# Mutations in a minibinder designed against a PqqD family protein

The target was a PqqD family protein from Cytophagales.

Target sequence: MFNIFKKKPKEVPPFHELEKSEQKDQFFKRLSQWDWLDSDTIHVIDRNAPRMITMDPWPQLVFLSAKGQITISEFVYEMVGKYGRSQTVPEELDVIVLDTIDRLINEGLIALLNEQEVLPYYIDLPTSMQEKEKAERLMIRDNFLKK

Starting sequence of the 73-residue minibinder: SYKEKTPEVVRKILEDEEVRKDKEFLRHLKAVLELYIIYLEEALEEDPDNEDIRDKYEKFKEILEYVKYLLSQ

Folding the sequences together gives this model.
């Protein structure tokens, strides 16, 4: 059987830093409200600074994926799936993700979880898609908004 | 990297005629500004003498009124 015309199979790096990470099986969730600024970029409202910010593509992708539903390991392998058969998956992909997550945690924009959690309504949806009165009521109930 | 959208940055964005005509963009910006202004108010209640927060609050309130004006046209 000759497969000389077959494309190279996708290689998955060994991800040594992911395998060593004590956090790899933790879930992660965003802590800040957000909306689309344009088709490619979000604003994030960091209520603790306070500041309204945009992010580089990797932090933005991590922030948007931070729904409390997948682990860091699951996210890394989901990113592998974004590479086509003719593309090489970076060997440092796990380092990029781990560093990005660490930086977002240090900024107070995401948190790690031992179990899955559902995001609050006012964190989950883009701010412009929310019913304002419902969002405000839930934020007050949760002590996310003082008044 | 993270980049703060200061009042000056947002004003410069709104100088673009195509942006001022984009109602969807303006609705998204309005929603975010309304929320951000609430947090600026809370921060001023905790630190009334913070001139940086007060400056942002006053300028973003002016920007919000301008965005509302653009949406009303």
């Amino acid at each position: 059987m000759f497969n000389i015309f077959k494309k190279k199979p996708k290689e998955v790096p060994p991800f040594h830093e992911l395998e060593k990470s004590e956090q790899k099986d933790q879930f992660f969730k965003r802590l800040s409200q957000w909306d689309w600024l344009d088709s490619d970029t979000i604003h994030v409202i960091d209520r603790n600074a306070p500041r309204m910010i945009t992010m580089d593509p990797w932090p933005q992708l991590v922030f948007l994926s931070a729904k409390g539903q997948i682990t860091i390991s699951e996210f890394v392998y989901e990113m592998v799936g974004k590479y086509g058969r003719s593309q090489t998956v970076p060997e440092e992909l796990d380092v990029i993700v781990l560093d990005t997550i660490d930086r977002l945690i240090n900024e107070g924009l995401i948190a790690l979880l031992n179990e899955q959690e559902v995001l609050p309504y006012y964190i989950d949806l883009p701010t412009s898609m929310q019913e304002k009165e419902k969002a405000e009521r839930l934020m007050i109930r949760d002590n996310f908004l003082k008044k | 990297s993270y980049k703060e959208k200061t009042p000056e940055v947002v004003r410069k964005i709104l100088e673009d005629e195509e942006v001022r005509k984009d109602k969807e963009f303006l609705r998204h910006l309005k929603a975010v500004l309304e929320l951000y202004i609430i947090y600026l108010e809370e921060a001023l209640e905790e630190d009334p003498d913070n001139e940086d927060i007060r400056d942002k609050y006053e300028k973003f309130k002016e920007i919000l009124e301008y965005v509302k004006y653009l949406l009303s046209q």

All structures and outcomes described here were predicted by computation, and none was checked in the laboratory.

1. The first step combined Tyr2His in the binder's N-terminal strand with Tyr39Val in its third helix, and the design ranked higher than the starting sequence. His2 kept the tyrosine's contacts with target Ile53, Met55 and Glu107, exchanged Leu104 for Pro59, and added a hydrogen bond to Glu107. The smaller Val39 still lay against target Arg47 but gave up Ile45, Leu145 and a hydrogen bond to Gln33. Nearby, binder Glu42 formed a salt bridge with Arg47, perhaps because removing the ring made room. This step could not separate the two mutations. Both entered the parent sequence, the best design so far, on which the next step was built.

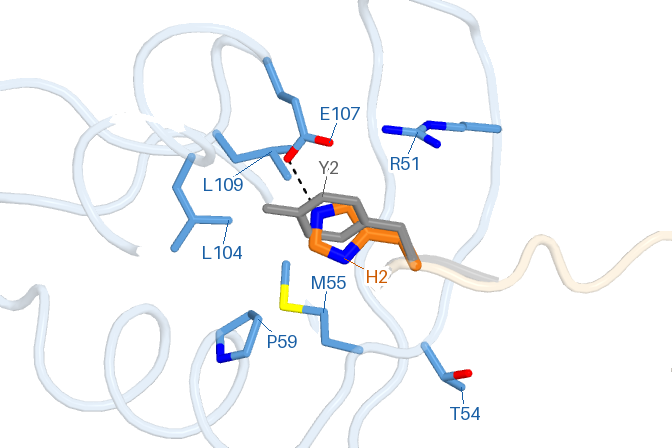
Tyr2His near target Met55, Pro59, Leu104 and Glu107, with the old side chain in gray, the new one in orange and target residues in blue. Dashes in these pictures mark polar contacts in a single prediction; the text follows the consensus of the predictions, so the two can differ.

2. Lys5Gln, in the loop after the binder's strand, was predicted to be helpful. Lysine had rested against target Met52 and Thr54 while its backbone hydrogen bonded to that of Met52. Glutamine preserved this arrangement, reached His43 and Ile53 as well, and formed a hydrogen bond to Thr54. A neutral amide, able both to donate and to accept hydrogen bonds, probably suited this partly hydrophobic surface better than a charged amine. The mutation was carried forward.

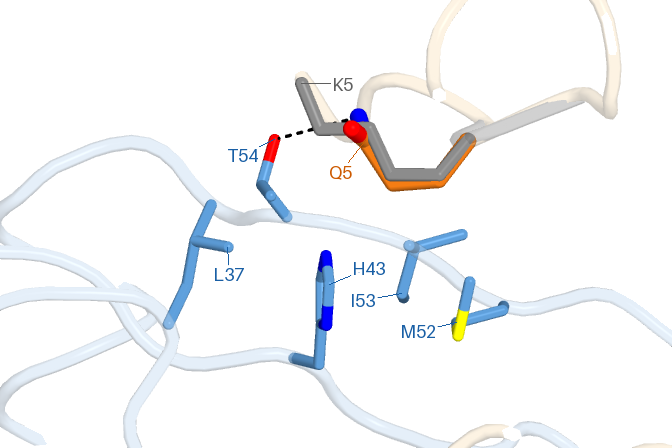
Lys5Gln beside target His43, Met52, Ile53 and Thr54.

3. Glu15Ser, in the binder's first helix, left the ranking essentially unchanged. Neither residue made a lasting contact with the target, so the loss of length and charge presumably had little bearing on the interface. The parent sequence was retained.

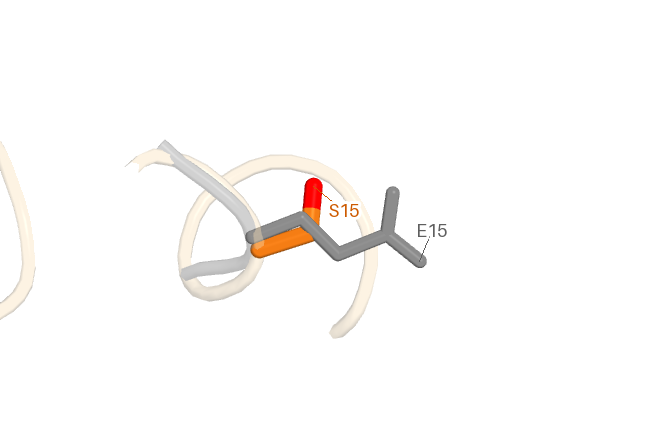
Glu15Ser, with no target residue near enough to be drawn.

4. With Glu4Asp in the strand and Leu40Ile in the third helix, the design ranked far lower and was discarded. Glu4 had lain along target Arg51, whereas aspartate, one methylene shorter, only grazed Arg51, Met52 and Ile53. Ile40 lost the leucine's faint contact with target Pro50. In addition, binder Tyr36 moved its hydrogen bond from the backbone of target Met52 to that of Pro50, and binder Phe60 left Met52. Insufficient reach at position 4 was a plausible cause, although a β-branched residue in the helix may also have contributed.

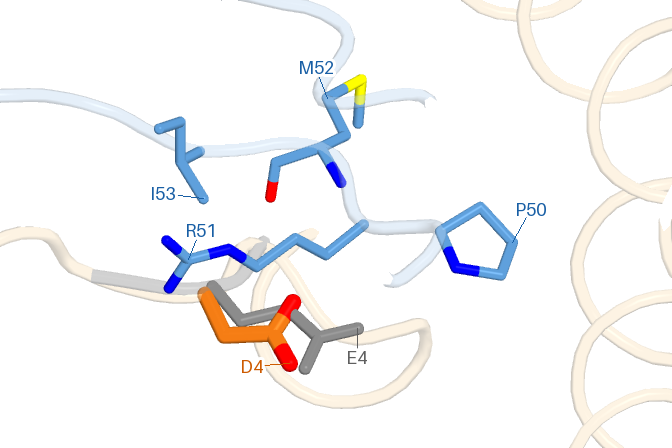
Glu4Asp beside target Pro50, Arg51, Met52 and Ile53.

5. Val32Ile in the binder's third helix and Ile53Thr in its fourth were together predicted to be harmless. Ile32 kept the valine's contacts with target His43, Ile45 and Met52 and extended to Trp34 and Asp35. The smaller, more polar Thr53 largely withdrew from target Pro50, while binder Leu40 settled against that proline. Gains and losses may have cancelled, or each may have been minor. Neither mutation was adopted at this step.

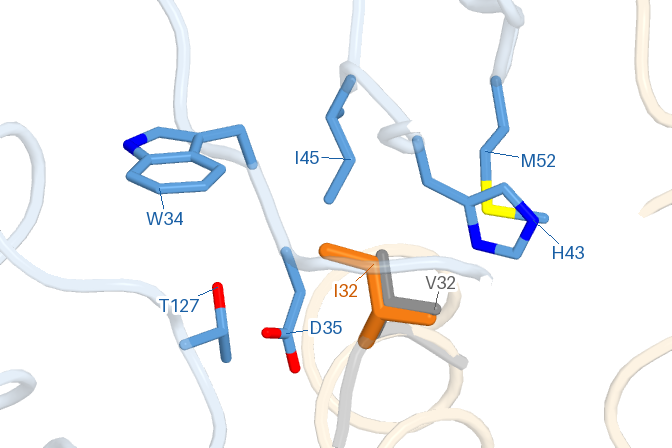
Val32Ile among target Trp34, Asp35, His43, Ile45 and Met52.

6. The combination of Gln5Arg, Glu34Asp and Lys56Phe was predicted to be very harmful. Arg5 reproduced the contacts of the original lysine, without the glutamine's reach to target His43 and Ile53 or its hydrogen bond to Thr54. In the fourth helix, Lys56 had donated a hydrogen bond to the backbone of target Pro50, which a phenyl ring cannot do. Asp34 in the third helix, like the glutamate before it, only brushed target Lys132. Positions 5 and 56 therefore seemed the likelier sources of the penalty, and the parent sequence stood.

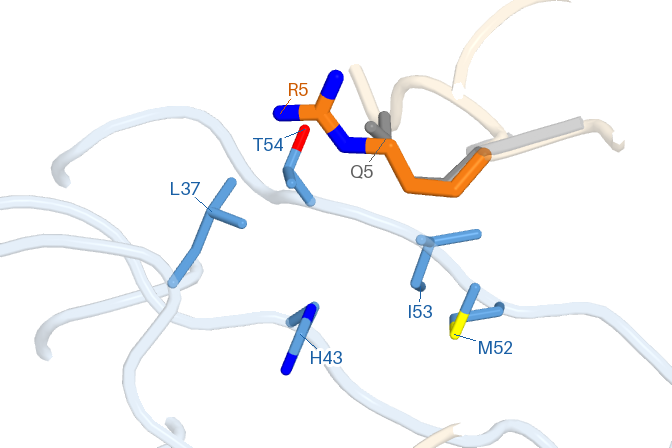
Gln5Arg near target His43, Met52, Ile53 and Thr54.

7. A design carrying Glu4Asn in the strand and Ala43Val in the third helix ranked far below the parent sequence and was set aside. Val43 met target Pro50 as alanine had, but Asn4 made only glancing contact with Arg51 and its neighbours. Binder Gln5 lost its hydrogen bond to target Thr54, and binder Lys30 came close to the like-charged target Lys132. Both shorter residues at position 4, one charged and one neutral, had now accompanied a large drop. This suggested that glutamate's length mattered, although neither mutation was tested alone.

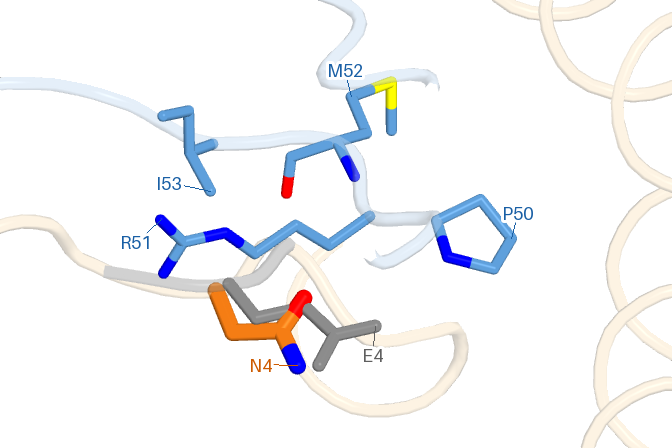
Glu4Asn alongside the target segment from Pro50 to Ile53.

8. Val32Ile and Leu35Ala in the third helix, together with Asp52Glu in the fourth, were predicted to be helpful. Ile32 gained target Trp34 and Asp35, lost His43, and formed a hydrogen bond to Thr127 through its backbone. Ala35 retained only a trace of the leucine's contacts with target Gln33, Ile45 and Thr127, and binder position 52 stayed out of contact. Binder Ile38 and Leu40 came to rest on target Leu145 and Pro50, respectively. Redistributing bulk may have seated the helix better, but no single mutation could be credited. All three joined the parent sequence.

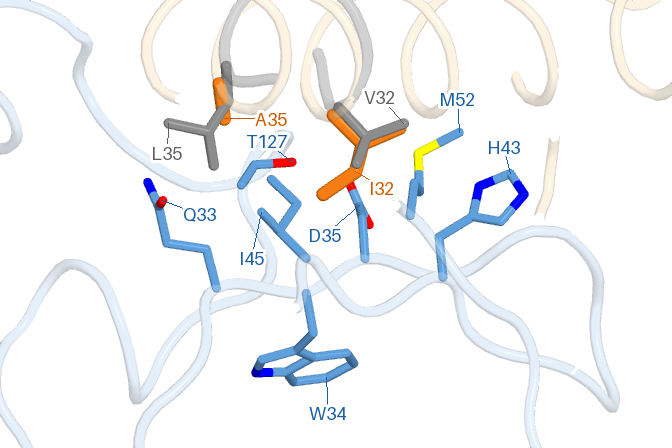
Val32Ile and Leu35Ala facing target Gln33, Trp34, Asp35, Ile45, Met52 and Thr127.

9. Leu29Gln, Glu34Trp and Glu42Ile, all in the third helix, gave a design that ranked much lower. The binder was modelled in a different pose, with Trp34 against target Lys82 and Tyr83, Ile42 against Leu64, and Gln29 lacking a steady partner. In the parent sequence, Glu34 and Glu42 had formed salt bridges with target Lys132 and Arg47. Replacing both with hydrophobic residues may have removed charge pairs that oriented the helix while favoring another surface. The mutations were dropped.

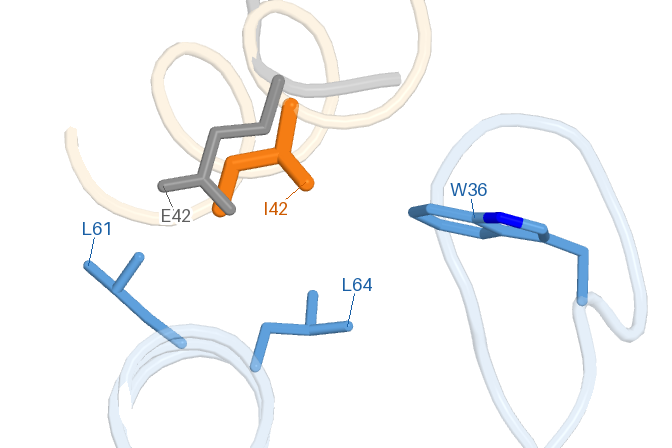
Glu42Ile near target Trp36, Leu61 and Leu64, with the old binder superimposed on the new pose.

10. Arg27His and Glu42Phe, in the same helix, were predicted to be harmless but were not kept. Phe42 stayed against target Leu145 while losing the salt bridge to Arg47 and the hydrogen bond to the Lys146 backbone. His27 hydrogen bonded to the backbone of target Ser128, which arginine had scarcely reached. The charge at position 42 thus appeared dispensable here, possibly with some compensation from His27.

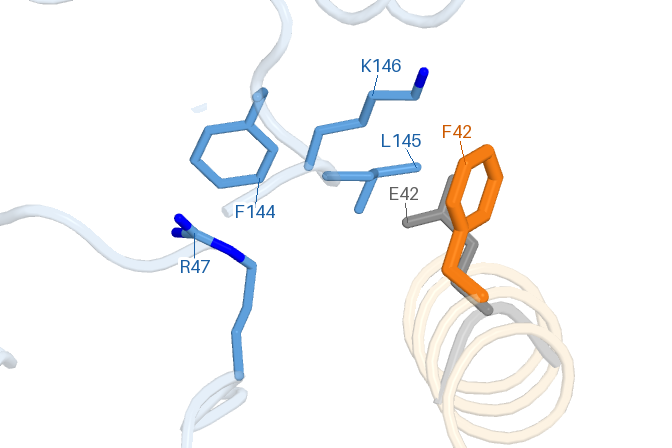
Glu42Phe beside target Arg47, Phe144, Leu145 and Lys146.

11. Ser1His, at the binder's N-terminus, ranked level with the parent sequence, which was retained. Both residues hydrogen bonded to target Asp56 through the binder's main chain, which probably explained why the side chain mattered so little.

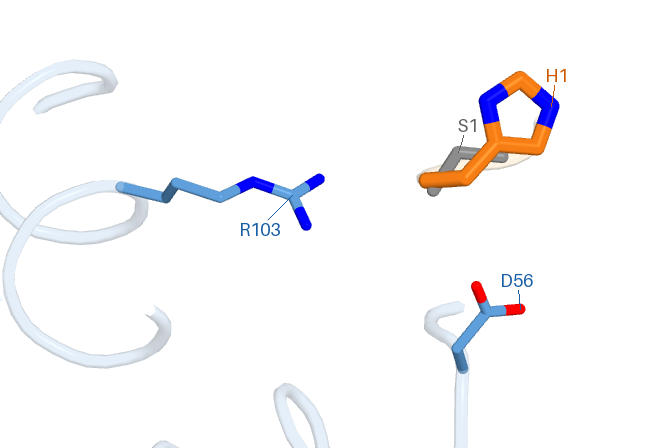
Ser1His near target Asp56 and Arg103.

12. The reversion His2Tyr in the strand was predicted to be harmless. Tyrosine kept target Ile53 and Met55, touched Leu104 in place of Pro59, and lay against Glu107 without the histidine's hydrogen bond. Either ring apparently covered this largely hydrophobic patch adequately. The result hinted that Tyr39Val had supplied the gain in step 1, although the surrounding sequence had since changed. His2 remained in place.

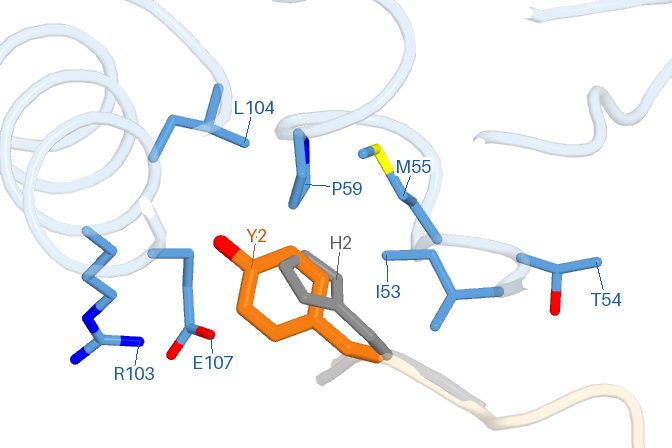
His2Tyr among target Ile53, Met55, Pro59, Leu104 and Glu107.

13. After Ile32Gln in the third helix, the design ranked neither higher nor lower. Glutamine occupied the same site on target Trp34, Asp35, Ile45 and Met52, and hydrogen bonded to Thr127 and the backbone of His43. These partners may have offset the cost of placing an amide in the interface. Binder Gln5 meanwhile lost its contact with His43 and its hydrogen bond to target Thr54, so those interactions seemed replaceable. Isoleucine was retained.

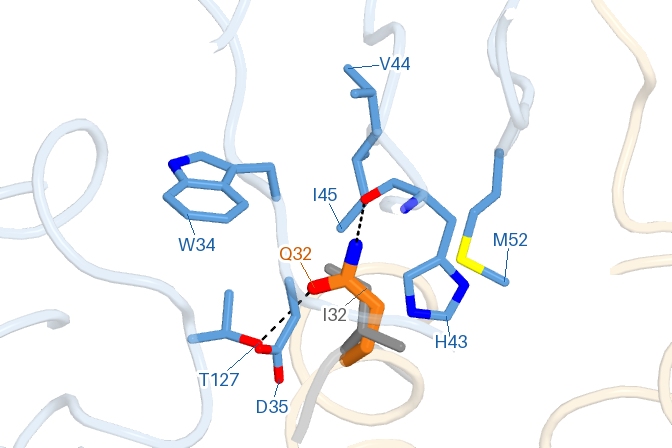
Ile32Gln surrounded by target Trp34, Asp35, His43, Ile45, Met52 and Thr127.

14. Arg27Trp, Glu34Lys and Tyr36Phe were introduced together in the third helix and were predicted to be harmless. Phe36 preserved the ring's contacts with target Ile45, Pro50, Arg51 and Met52 but, lacking a hydroxyl, lost the hydrogen bond to the Met52 backbone. Lys34 gave up the salt bridge to target Lys132, while Trp27 bonded to the backbone of target Ser128. The ring at position 36 probably mattered more than its hydroxyl, which made the altered Tyr36 bond an unlikely explanation for step 4. The parent sequence was unchanged.

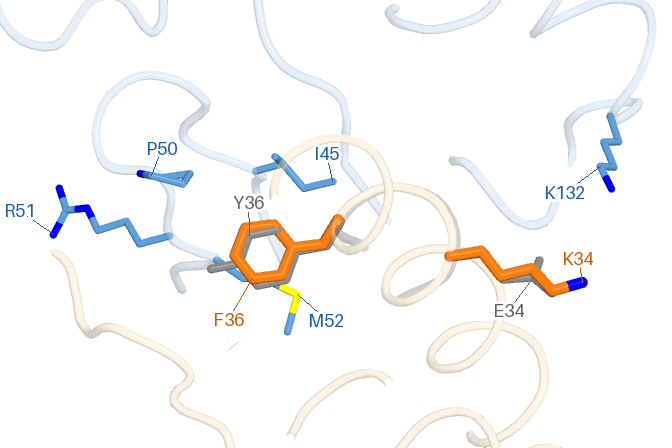
Tyr36Phe and Glu34Lys with target Ile45, Pro50, Arg51, Met52 and Lys132.

15. Pairing His28Lys with Ala31Thr in the third helix made no appreciable difference to the ranking. Lys28 still lay against target Asp35 and Ser128 but lacked the histidine's hydrogen bonds to them. Thr31, which brought a hydroxyl to the site, formed hydrogen bonds with target Asp35, Thr127 and the Ser128 backbone. Polar bonding had in effect moved one helical turn along, perhaps an even exchange. Neither mutation was carried forward.

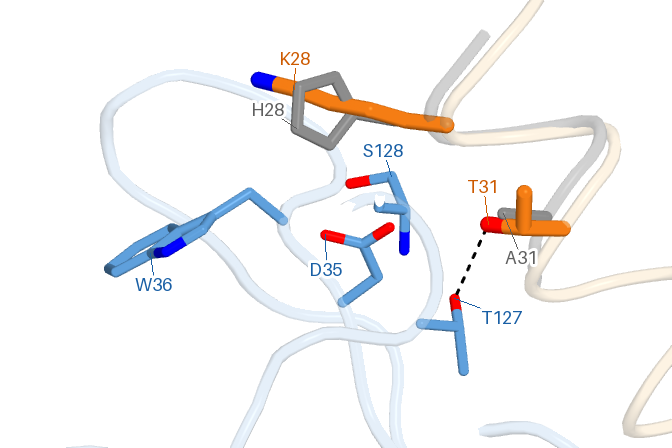
His28Lys and Ala31Thr opposite target Asp35, Trp36, Thr127 and Ser128.

16. Ala31Asn, tested alone, was predicted to be harmless and was not adopted. Asparagine maintained the contacts with target Thr127 and Ser128 and added a hydrogen bond to Lys132. The site evidently had room for a modest polar side chain, but the contacts did not explain why the added bond brought no benefit.

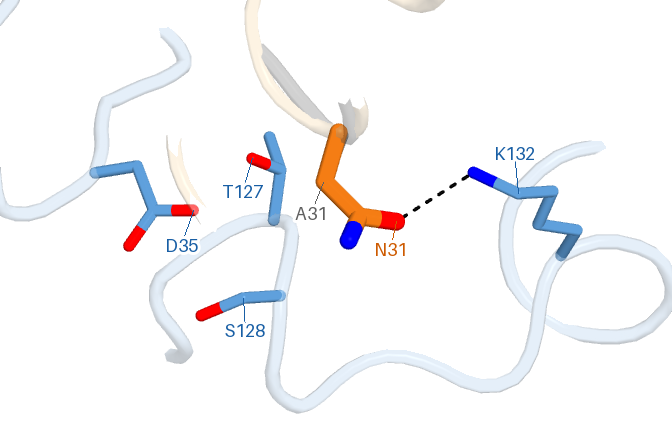
Ala31Asn near target Asp35, Thr127, Ser128 and Lys132.

17. Phe25Lys and Ala35Lys in the third helix, with Asp49Asn in the following loop, ranked about equal to the parent sequence and were not kept. Phe25 had rested on target Leu37, whereas lysine only skimmed Leu37 and Asp38. Lys35 reached target Gln33 and Thr127, and binder position 49 had no steady contact in either form. Position 35 could therefore accept a long, flexible residue, which argued against small size alone as the explanation for step 8.

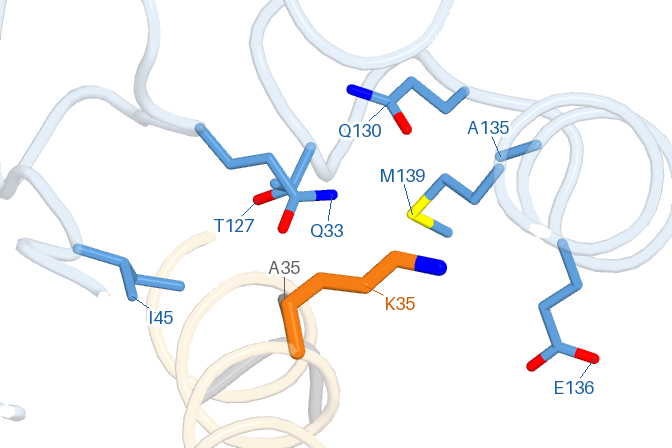
Ala35Lys near target Gln33, Ile45, Thr127, Glu136 and Met139.

The best design overall was the one from step 8, which carried Tyr2His, Lys5Gln, Val32Ile, Leu35Ala, Tyr39Val and Asp52Glu. It ranked far higher than the starting design, and its interface was predicted with confidence.

Final sequence: SHKEQTPEVVRKILEDEEVRKDKEFLRHLKAILEAYIIVLEEALEEDPDNEEIRDKYEKFKEILEYVKYLLSQ

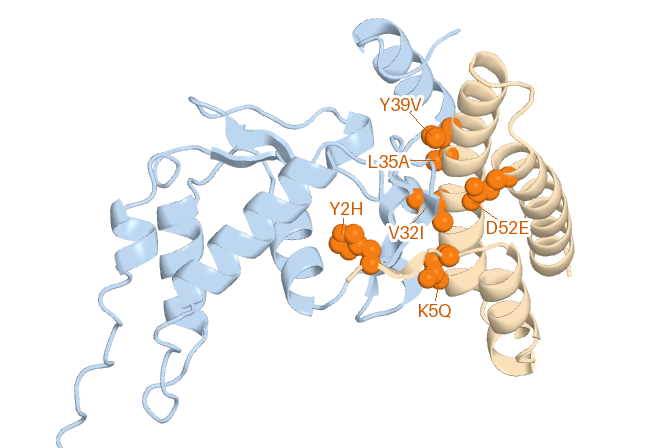
The whole final complex, with the target in pale blue, the binder in pale orange and side chains that differ from the start as orange spheres.

Taken together, the predictions favored a binder whose N-terminal strand paired with the target backbone at Met52 and Thr54 while a helix covered the adjoining surface. In the N-terminal segment, they favored a histidine or tyrosine ring at position 2 over target Ile53 and Met55, glutamate at position 4 along Arg51, and glutamine at position 5. Lys5Gln was the only mutation predicted to help when tested alone.

On the helix, the favored pattern placed isoleucine or glutamine at position 32 and an aromatic ring at position 36, both against target Ile45 and Met52. A small or modest polar residue at position 31 faced target Thr127 and Ser128, with position 28 or 31 hydrogen bonding to Asp35. Binder Ala35 and Val39 belonged to helpful combinations, while Leu40, Ala43, Ile53 and the hydrogen bond donor Lys56 gathered around target Pro50.

The changes to avoid were inferred from combined mutations and were correspondingly less certain. The predictions disfavored designs that shortened binder Glu4 while adding β-branched residues near target Pro50, or that combined arginine at position 5 with the loss of Lys56. They tolerated losing the salt bridge of either Glu34 or Glu42, but weighed against making both of these binder positions hydrophobic at once.